# Design review: a minibinder against ribosomal protein eL20

The starting design is a 74-residue helical minibinder that lies across a helix and an exposed strand of its target, large ribosomal subunit protein eL20 from Methanopyrus kandleri.

Target sequence: MSEVKVFEVRGTFRMGDEPRQPFTRQVPATSEEEALEKVYSDLGSEHGVSRMEIQIEEIREIDPSKVEDPILRRLLGVEE

Starting design: MSERLLESAREKLEKYGLDFDEVLEAYKEGGHELVEEIFEEKFEEFEGVDPEEKDRALNVVLAVLSIKAKEEAQ

Backbone model:
């Protein structure tokens, strides 16, 4: 049984002719592949960008107890 | 990036008869566009492939390629 982890994904995206914008996302997932799918989906939903406009630069697993995002901390059950 | 993700990208490419190192060179020369074109041509050679599975494979492969290209450029 795979346990839920948190992955931090960093990179850039570009909308048309605008300068590249950096992004950092922490997502709950059971694998790096699932984390990537969530990031592509989130960026597409929020900014209307496709994978051709997204460049992933780094993906790493982080300790759930060290997650800073209060919404994600609540979902992971690390809050009181 | 873990070695497991890198290996996963190699396996996805091998499923379509593609070599990772050759595709990485194509990525460095033609970016996402060239790699997607190569993948699409191979996809047409393989009947019965789920379009969603192909899309997920491209997402993983392109992410791995961009990370590797950045590492080698630094």
């Amino acid at each position: 049984m795979s346990e839920v982890k948190v992955f931090e994904v960093r990179g850039t995206f570009r909308m048309g002719d605008e300068p590249r914008q950096p992004f950092t996302r922490q997502v709950p997932a059971t694998s790096e592949e699932e984390a990537l799918e969530k990031v592509y989906s989130d960026l597409g939903s929020e900014h209307g960008v496709s994978r051709m406009e997204i460049q992933i630069e780094e993906i790493r697993e982080i300790d759930p107890s060290k997650v800073e995002d209060p919404i994600l901390r609540r979902l992971l059950g690390v809050e009181e | 990036m873990s070695e497991r993700l890198l290996e996963s990208a190699r396996e996805k490419l091998e499923k379509y008869g593609l070599d990772f190192d050759e595709v990485l060179e194509a990525y460095k020369e033609g970016g996402h566009e060239l790699v997607e074109e190569i993948f699409e041509e191979k996809f047409e050679e393989f009947e019965g492939v789920d379009p969603e599975e192909k899309d997920r494979a491209l997402n993983v492969v392109l992410a791995v390629l961009s990370i590797k290209a950045k590492e080698e450029a630094q």

All structures and binding outcomes here are computed, with none measured experimentally.

Binder helix 4 runs through the middle of the site. Its Asp55, Leu58, Asn59 and Leu62 surround target Arg51, while its Ala63, Ser66, Ile67 and Lys70 follow the target strand at Ile56 and Glu57. Binder helix 3 covers target Met52, and helix 1 meets target Glu32, Glu33 and Leu36. Each mutant is compared with the parent sequence, meaning the best design at that point.

## Helix 4 and the target's charged residues

S8K+R56Y comes out behind in the prediction and is dropped. Binder Lys8 replaces a hydrogen bond to target Glu33 with a salt bridge, but binder Lys12 loses its own bridge to that glutamate, so the new pair may merely displace an old one. Binder Tyr56 rests on target Glu37 as arginine did.

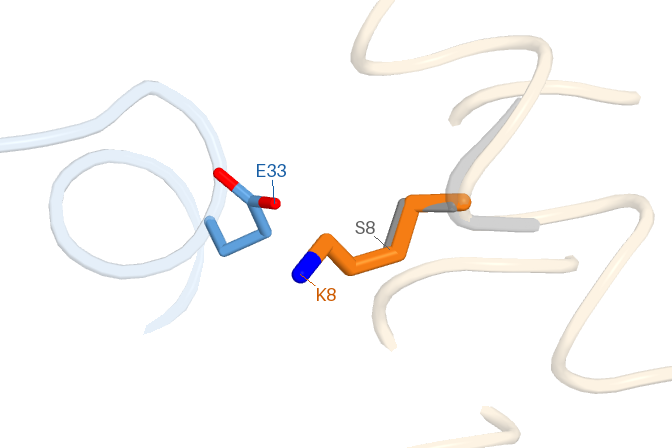
The S8K swap beside target Glu33, with the old side chain gray, the new one orange and the target blue. These views use one predicted model apiece and draw its polar contacts as dashes; the text follows the consensus of the predictions, so the two can differ.

With N59D+K70F, computed binding goes up slightly, and this mutant becomes the parent sequence. Binder Asp59 stays against target Tyr40 and turns a hydrogen bond with target Arg51 into a salt bridge. Binder Phe70 lies on target Glu57 without lysine's charge pairing, and binder Ile67 gains a backbone hydrogen bond to target Ile56. Either swap could be responsible.

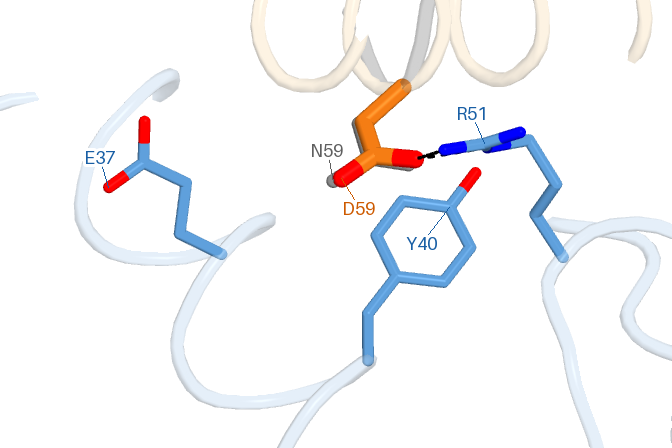
N59D with target Glu37, Tyr40 and Arg51.

R56N+F70R lowers computed binding and is set aside. Binder Asn56 hydrogen-bonds to target Glu37 and binder Arg70 pairs with target Glu57. However, the new arginine also approaches target Arg10, and binder Ile67 loses its backbone bond. Repulsion and poorer contact with the strand may outweigh the gains.

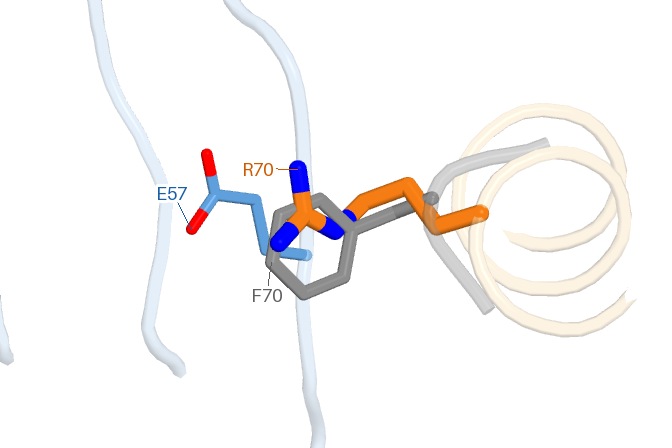
F70R next to target Glu57.

## Around target Arg51 and Met52

E11R+H32N+E40M comes out slightly ahead in the prediction, and all three swaps carry forward. Binder His32 hydrogen-bonded to the backbone of target Arg51 and Ile54; Asn32 does the same and also reaches the backbone of target Met52. A compact amide plausibly fits here better than a ring. Binder positions 11 and 40 have no lasting contact, though indirect effects remain possible.

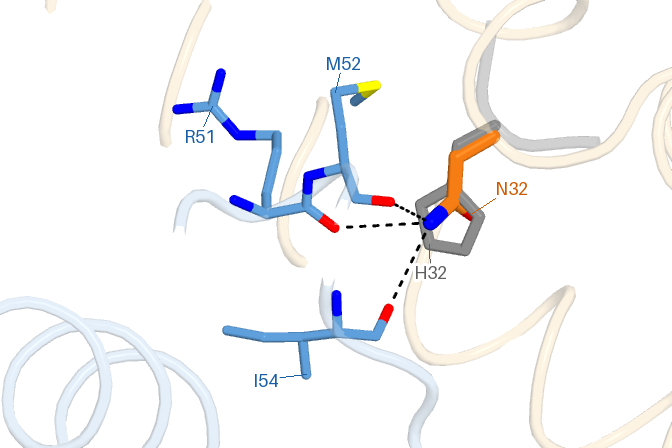
H32N among target Arg51, Met52 and Ile54.

Computed binding goes down with N32D+L58E, so the parent sequence stands. Binder Asp32 still touches target Met52 but loses the backbone hydrogen bonds, probably because a carboxylate cannot donate them. Binder Glu58 trades leucine's nonpolar contact with target Arg51 for a salt bridge, which may carry its own cost.

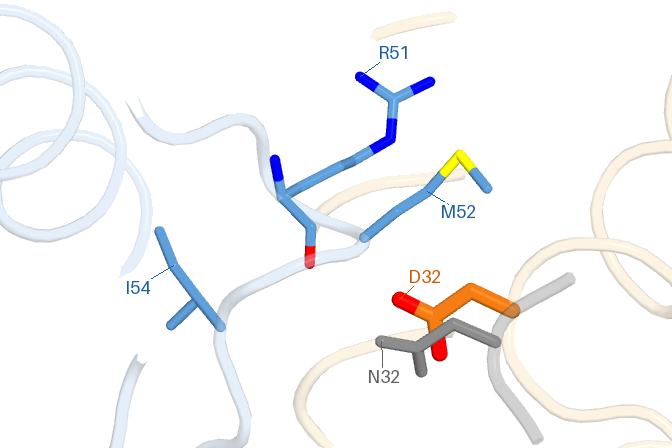
N32D with target Arg51, Met52 and Ile54.

## The target helix from Glu32 to Tyr40

V60I+A63G edges ahead in the prediction and becomes the parent sequence. Binder Ile60 keeps valine's contact with target Glu33 and extends to target Leu36. Binder Gly63 gives up alanine's contacts with target Leu36, Tyr40 and Ile56, while its backbone hydrogen-bonds to that tyrosine. Binder Ile67 also reaches target Ile59. Glycine usually destabilizes a helix, but removing the methyl may let this one settle closer.

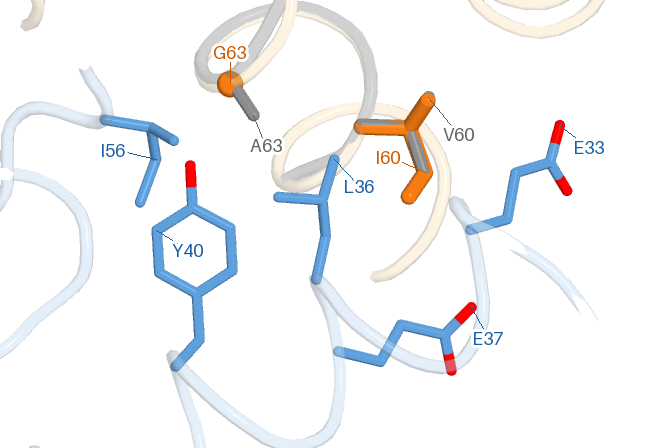
V60I+A63G facing target Glu33, Leu36, Glu37, Tyr40 and Ile56.

R4H+R56N leaves computed binding about level and is not kept. Binder Arg4 only grazed target Ser31, and His4 has no steady partner. Binder Asn56 stays against target Glu37. This tolerance suggests that F70R was the costlier swap in R56N+F70R, although the background differs.

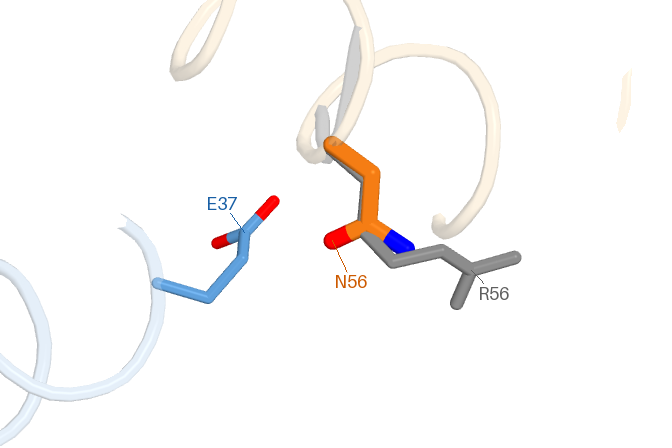
R56N beside target Glu37.

L5F+Y27Q+N32F falls far behind in the prediction and is discarded. Binder Phe32 touches target Met52 but cannot supply asparagine's hydrogen bonds. Binder Phe5 loses leucine's contact with target Leu36 and lies against target Glu32, Glu33 and Ile59, while binder position 27 loses a faint contact with target Gln55. The missing bonds and the added bulk are both plausible causes.

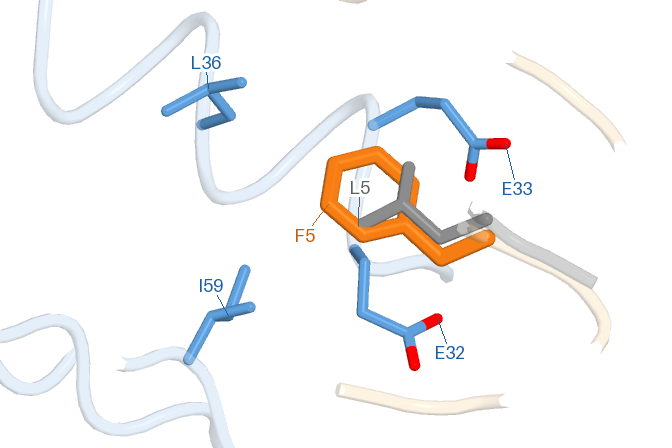
L5F with target Glu32, Glu33, Leu36 and Ile59.

## The binder's periphery and its leucine contacts

For V23Q+E41R, computed binding rises slightly, and both swaps are kept. Neither binder position has a steady target contact before or after. Binder Leu5 gains contact with target Glu33, and binder Asp59 loses its backbone hydrogen bond to target Tyr40. These shifts do not explain the gain.

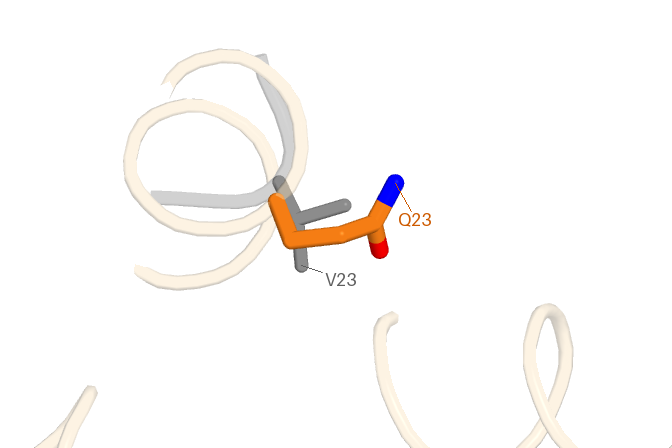
V23Q, with no target residue near enough to draw.

L5V+I60V roughly ties in the prediction, leaving the parent sequence in place. Binder Val5 holds target Glu32 and Glu33 but no longer reaches Leu36, and binder Val60 touches target Glu33 as isoleucine did. Smaller aliphatic side chains appear acceptable at both positions.

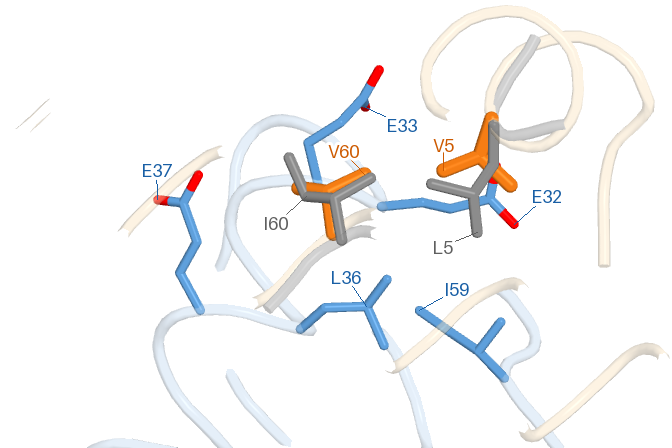
L5V+I60V near target Glu32, Glu33, Leu36, Glu37 and Ile59.

M1W+L62Q sends computed binding sharply down and is rejected. Binder Trp1 keeps the backbone bond to target Ile59 and now leans on that residue too. Binder Gln62 adds a hydrogen bond to target Arg51, yet binder Asp55 loses its salt bridge there. The arginine's hydrocarbon stem may prefer leucine as a neighbor, though the tryptophan could also be at fault.

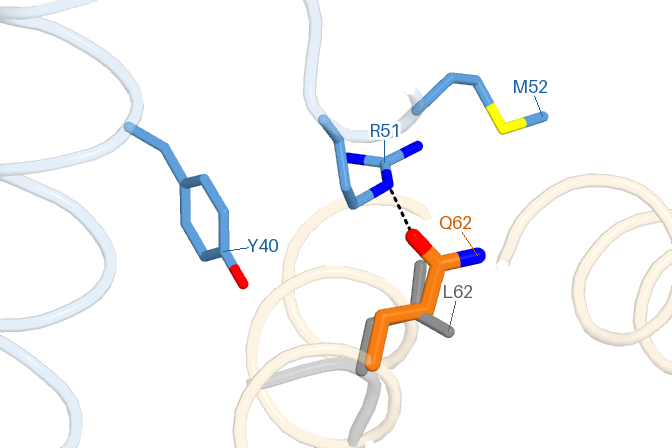
L62Q among target Tyr40, Arg51 and Met52.

K12Y+E36D comes out a little ahead in the prediction and is carried forward. Binder position 12 has no steady contact as either residue, and binder Asp36 lies against target Met52 as glutamate did. The contacts offer no explanation.

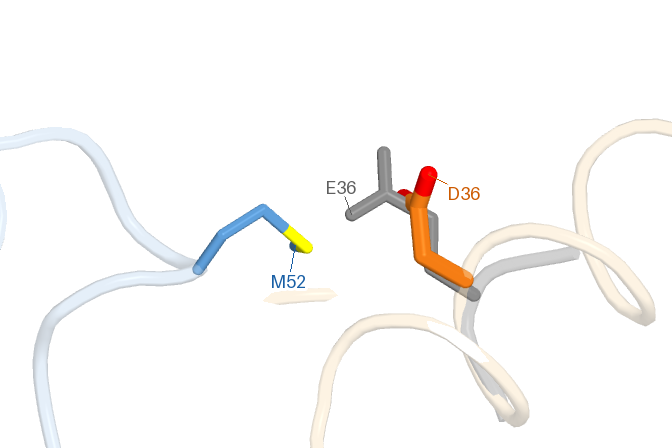
E36D beside target Met52.

The prediction puts L5Y+L62A far behind, and neither swap is kept. Binder Tyr5 still meets target Glu32, Glu33 and Leu36, and binder Ala62 still touches target Arg51, but binder Asn32 loses its bonds to the backbone of target Met52 and Ile54. A larger residue at one site and a smaller one at the other may shift how the binder sits. Both an aromatic at binder position 5 and the loss of Leu62 have accompanied large drops before, so neither can be singled out.

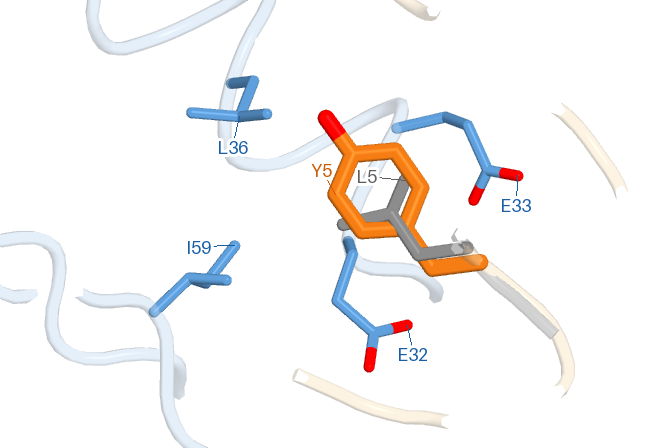
L5Y with target Glu32, Glu33, Leu36 and Ile59.

## Along helix 4 and its surroundings

Computed binding is essentially unchanged by D59N+I60T, which is not adopted. Binder Asn59 stays on target Tyr40 and returns from a salt bridge to a hydrogen bond with target Arg51. Binder Thr60 only brushes target Glu33, where isoleucine sat more firmly. The charge at binder position 59 therefore seems dispensable.

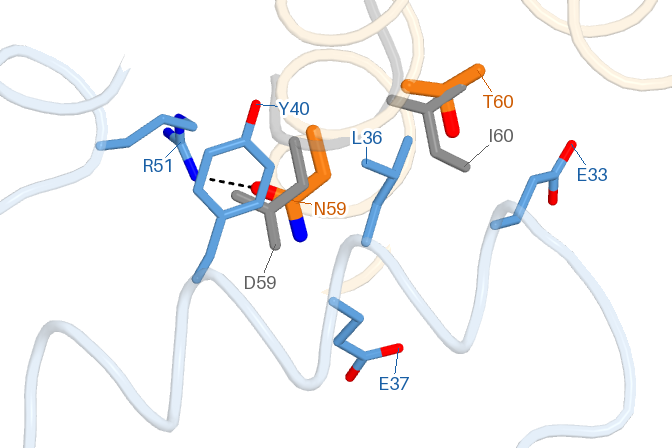
D59N+I60T facing target Glu33, Leu36, Glu37, Tyr40 and Arg51.

R4Y+D55Y comes out behind in the prediction and is dropped. In the parent sequence, binder Arg4 now forms a salt bridge with target Glu33, as binder Asp55 does with target Arg51. The tyrosines hardly reach those partners. Since binder position 4 tolerated histidine earlier, Asp55 may be the greater loss, although Arg4 had no bridge at that stage.

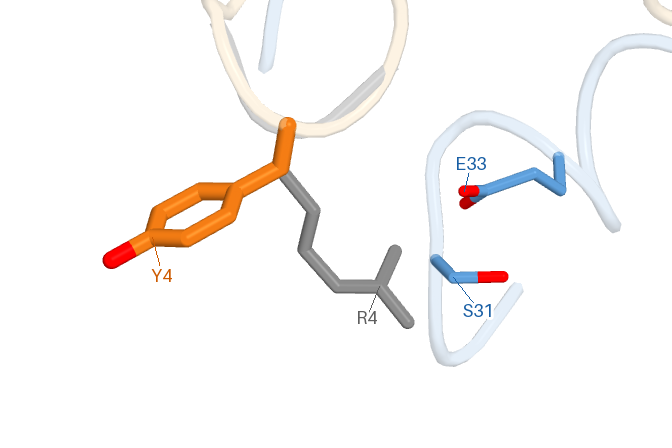
R4Y near target Ser31 and Glu33.

With D59I+I67K, computed binding goes down, and the parent sequence stays. Binder Ile59 touches target Leu36, Glu37 and Tyr40 but offers target Arg51 no polar partner, as both aspartate and asparagine did. Binder Lys67 keeps the backbone bond to target Ile56 and pairs with target Glu58, but loses contact with target Ile59. Binder Gly63 also loses its bond to target Tyr40. Either swap could account for the decline.

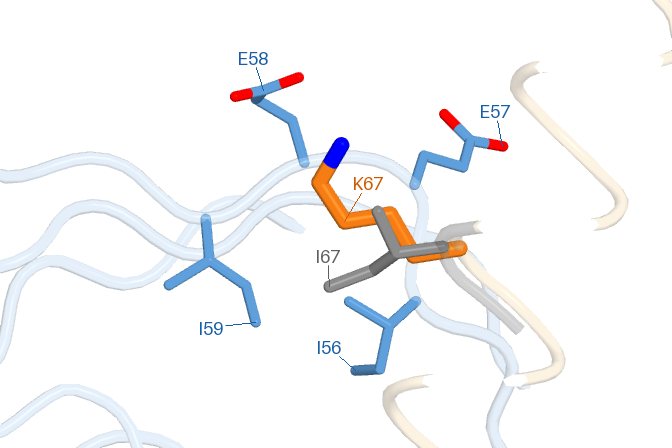
I67K along target Ile56, Glu57, Glu58 and Ile59.

E37R+D50S+A57V finishes about even in the prediction and is not kept. None of these binder positions has a lasting target contact in either form. Binder Arg56 loses its salt bridge to target Glu37, and binder Ile67 its contact with target Ile59, suggesting that neither interaction is essential.

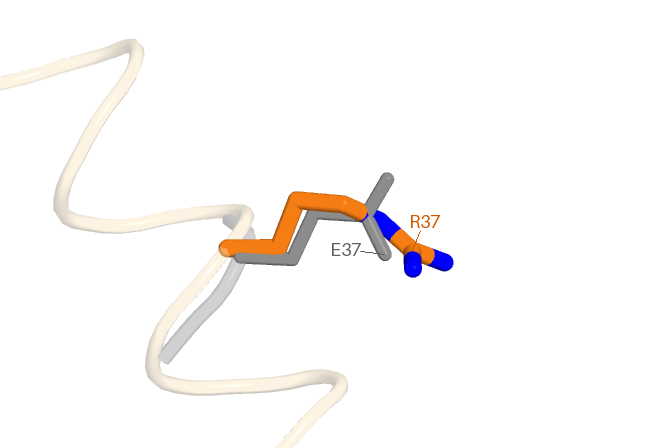
E37R on the binder, with no target residue close enough to show.

## The whole interface

The best design combines N59D+K70F, E11R+H32N+E40M, V60I+A63G, V23Q+E41R and K12Y+E36D. Each step is slight, but together they put it far ahead of the start in the prediction, with a confidently modelled interface.

Final design: MSERLLESARRYLEKYGLDFDEQLEAYKEGGNELVDEIFMRKFEEFEGVDPEEKDRALDIVLGVLSIKAFEEAQ

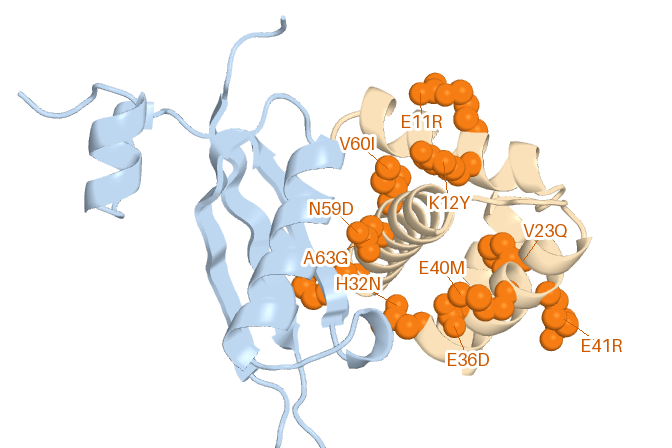
The final complex, with the target pale blue, the binder pale orange and side chains that differ from the start as orange spheres.

The predictions favor a binder that surrounds target Arg51 with both nonpolar and polar groups: leucines at binder positions 58 and 62, aspartate at 55, and aspartate or asparagine at 59. Beside them, they favor a compact hydrogen-bond donor, binder Asn32, for the exposed target backbone from Arg51 to Ile54.

Further along helix 4, the favored arrangement has tiny Gly63 against target Tyr40, binder Ser66 and Ile67 bonded to the backbone of target Ile56, and binder Phe70 over target Glu57. Facing the target's acidic helix, modest aliphatic residues suit binder position 5, while position 60 accepts valine, isoleucine or threonine.

The predictions disfavor mutants with an aromatic at binder position 5 or 55, aspartate or phenylalanine at 32, glutamine or alanine at 62, or isoleucine at 59. New salt bridges from binder Lys8, Glu58, Lys67 and Arg70 all accompany lower computed binding, so an added charge pair is a poor guide here. Because every mutant combines swaps, these preferences are inferences, and the most consistent is to preserve the hydrogen bonds to the target backbone and the leucine cover on target Arg51.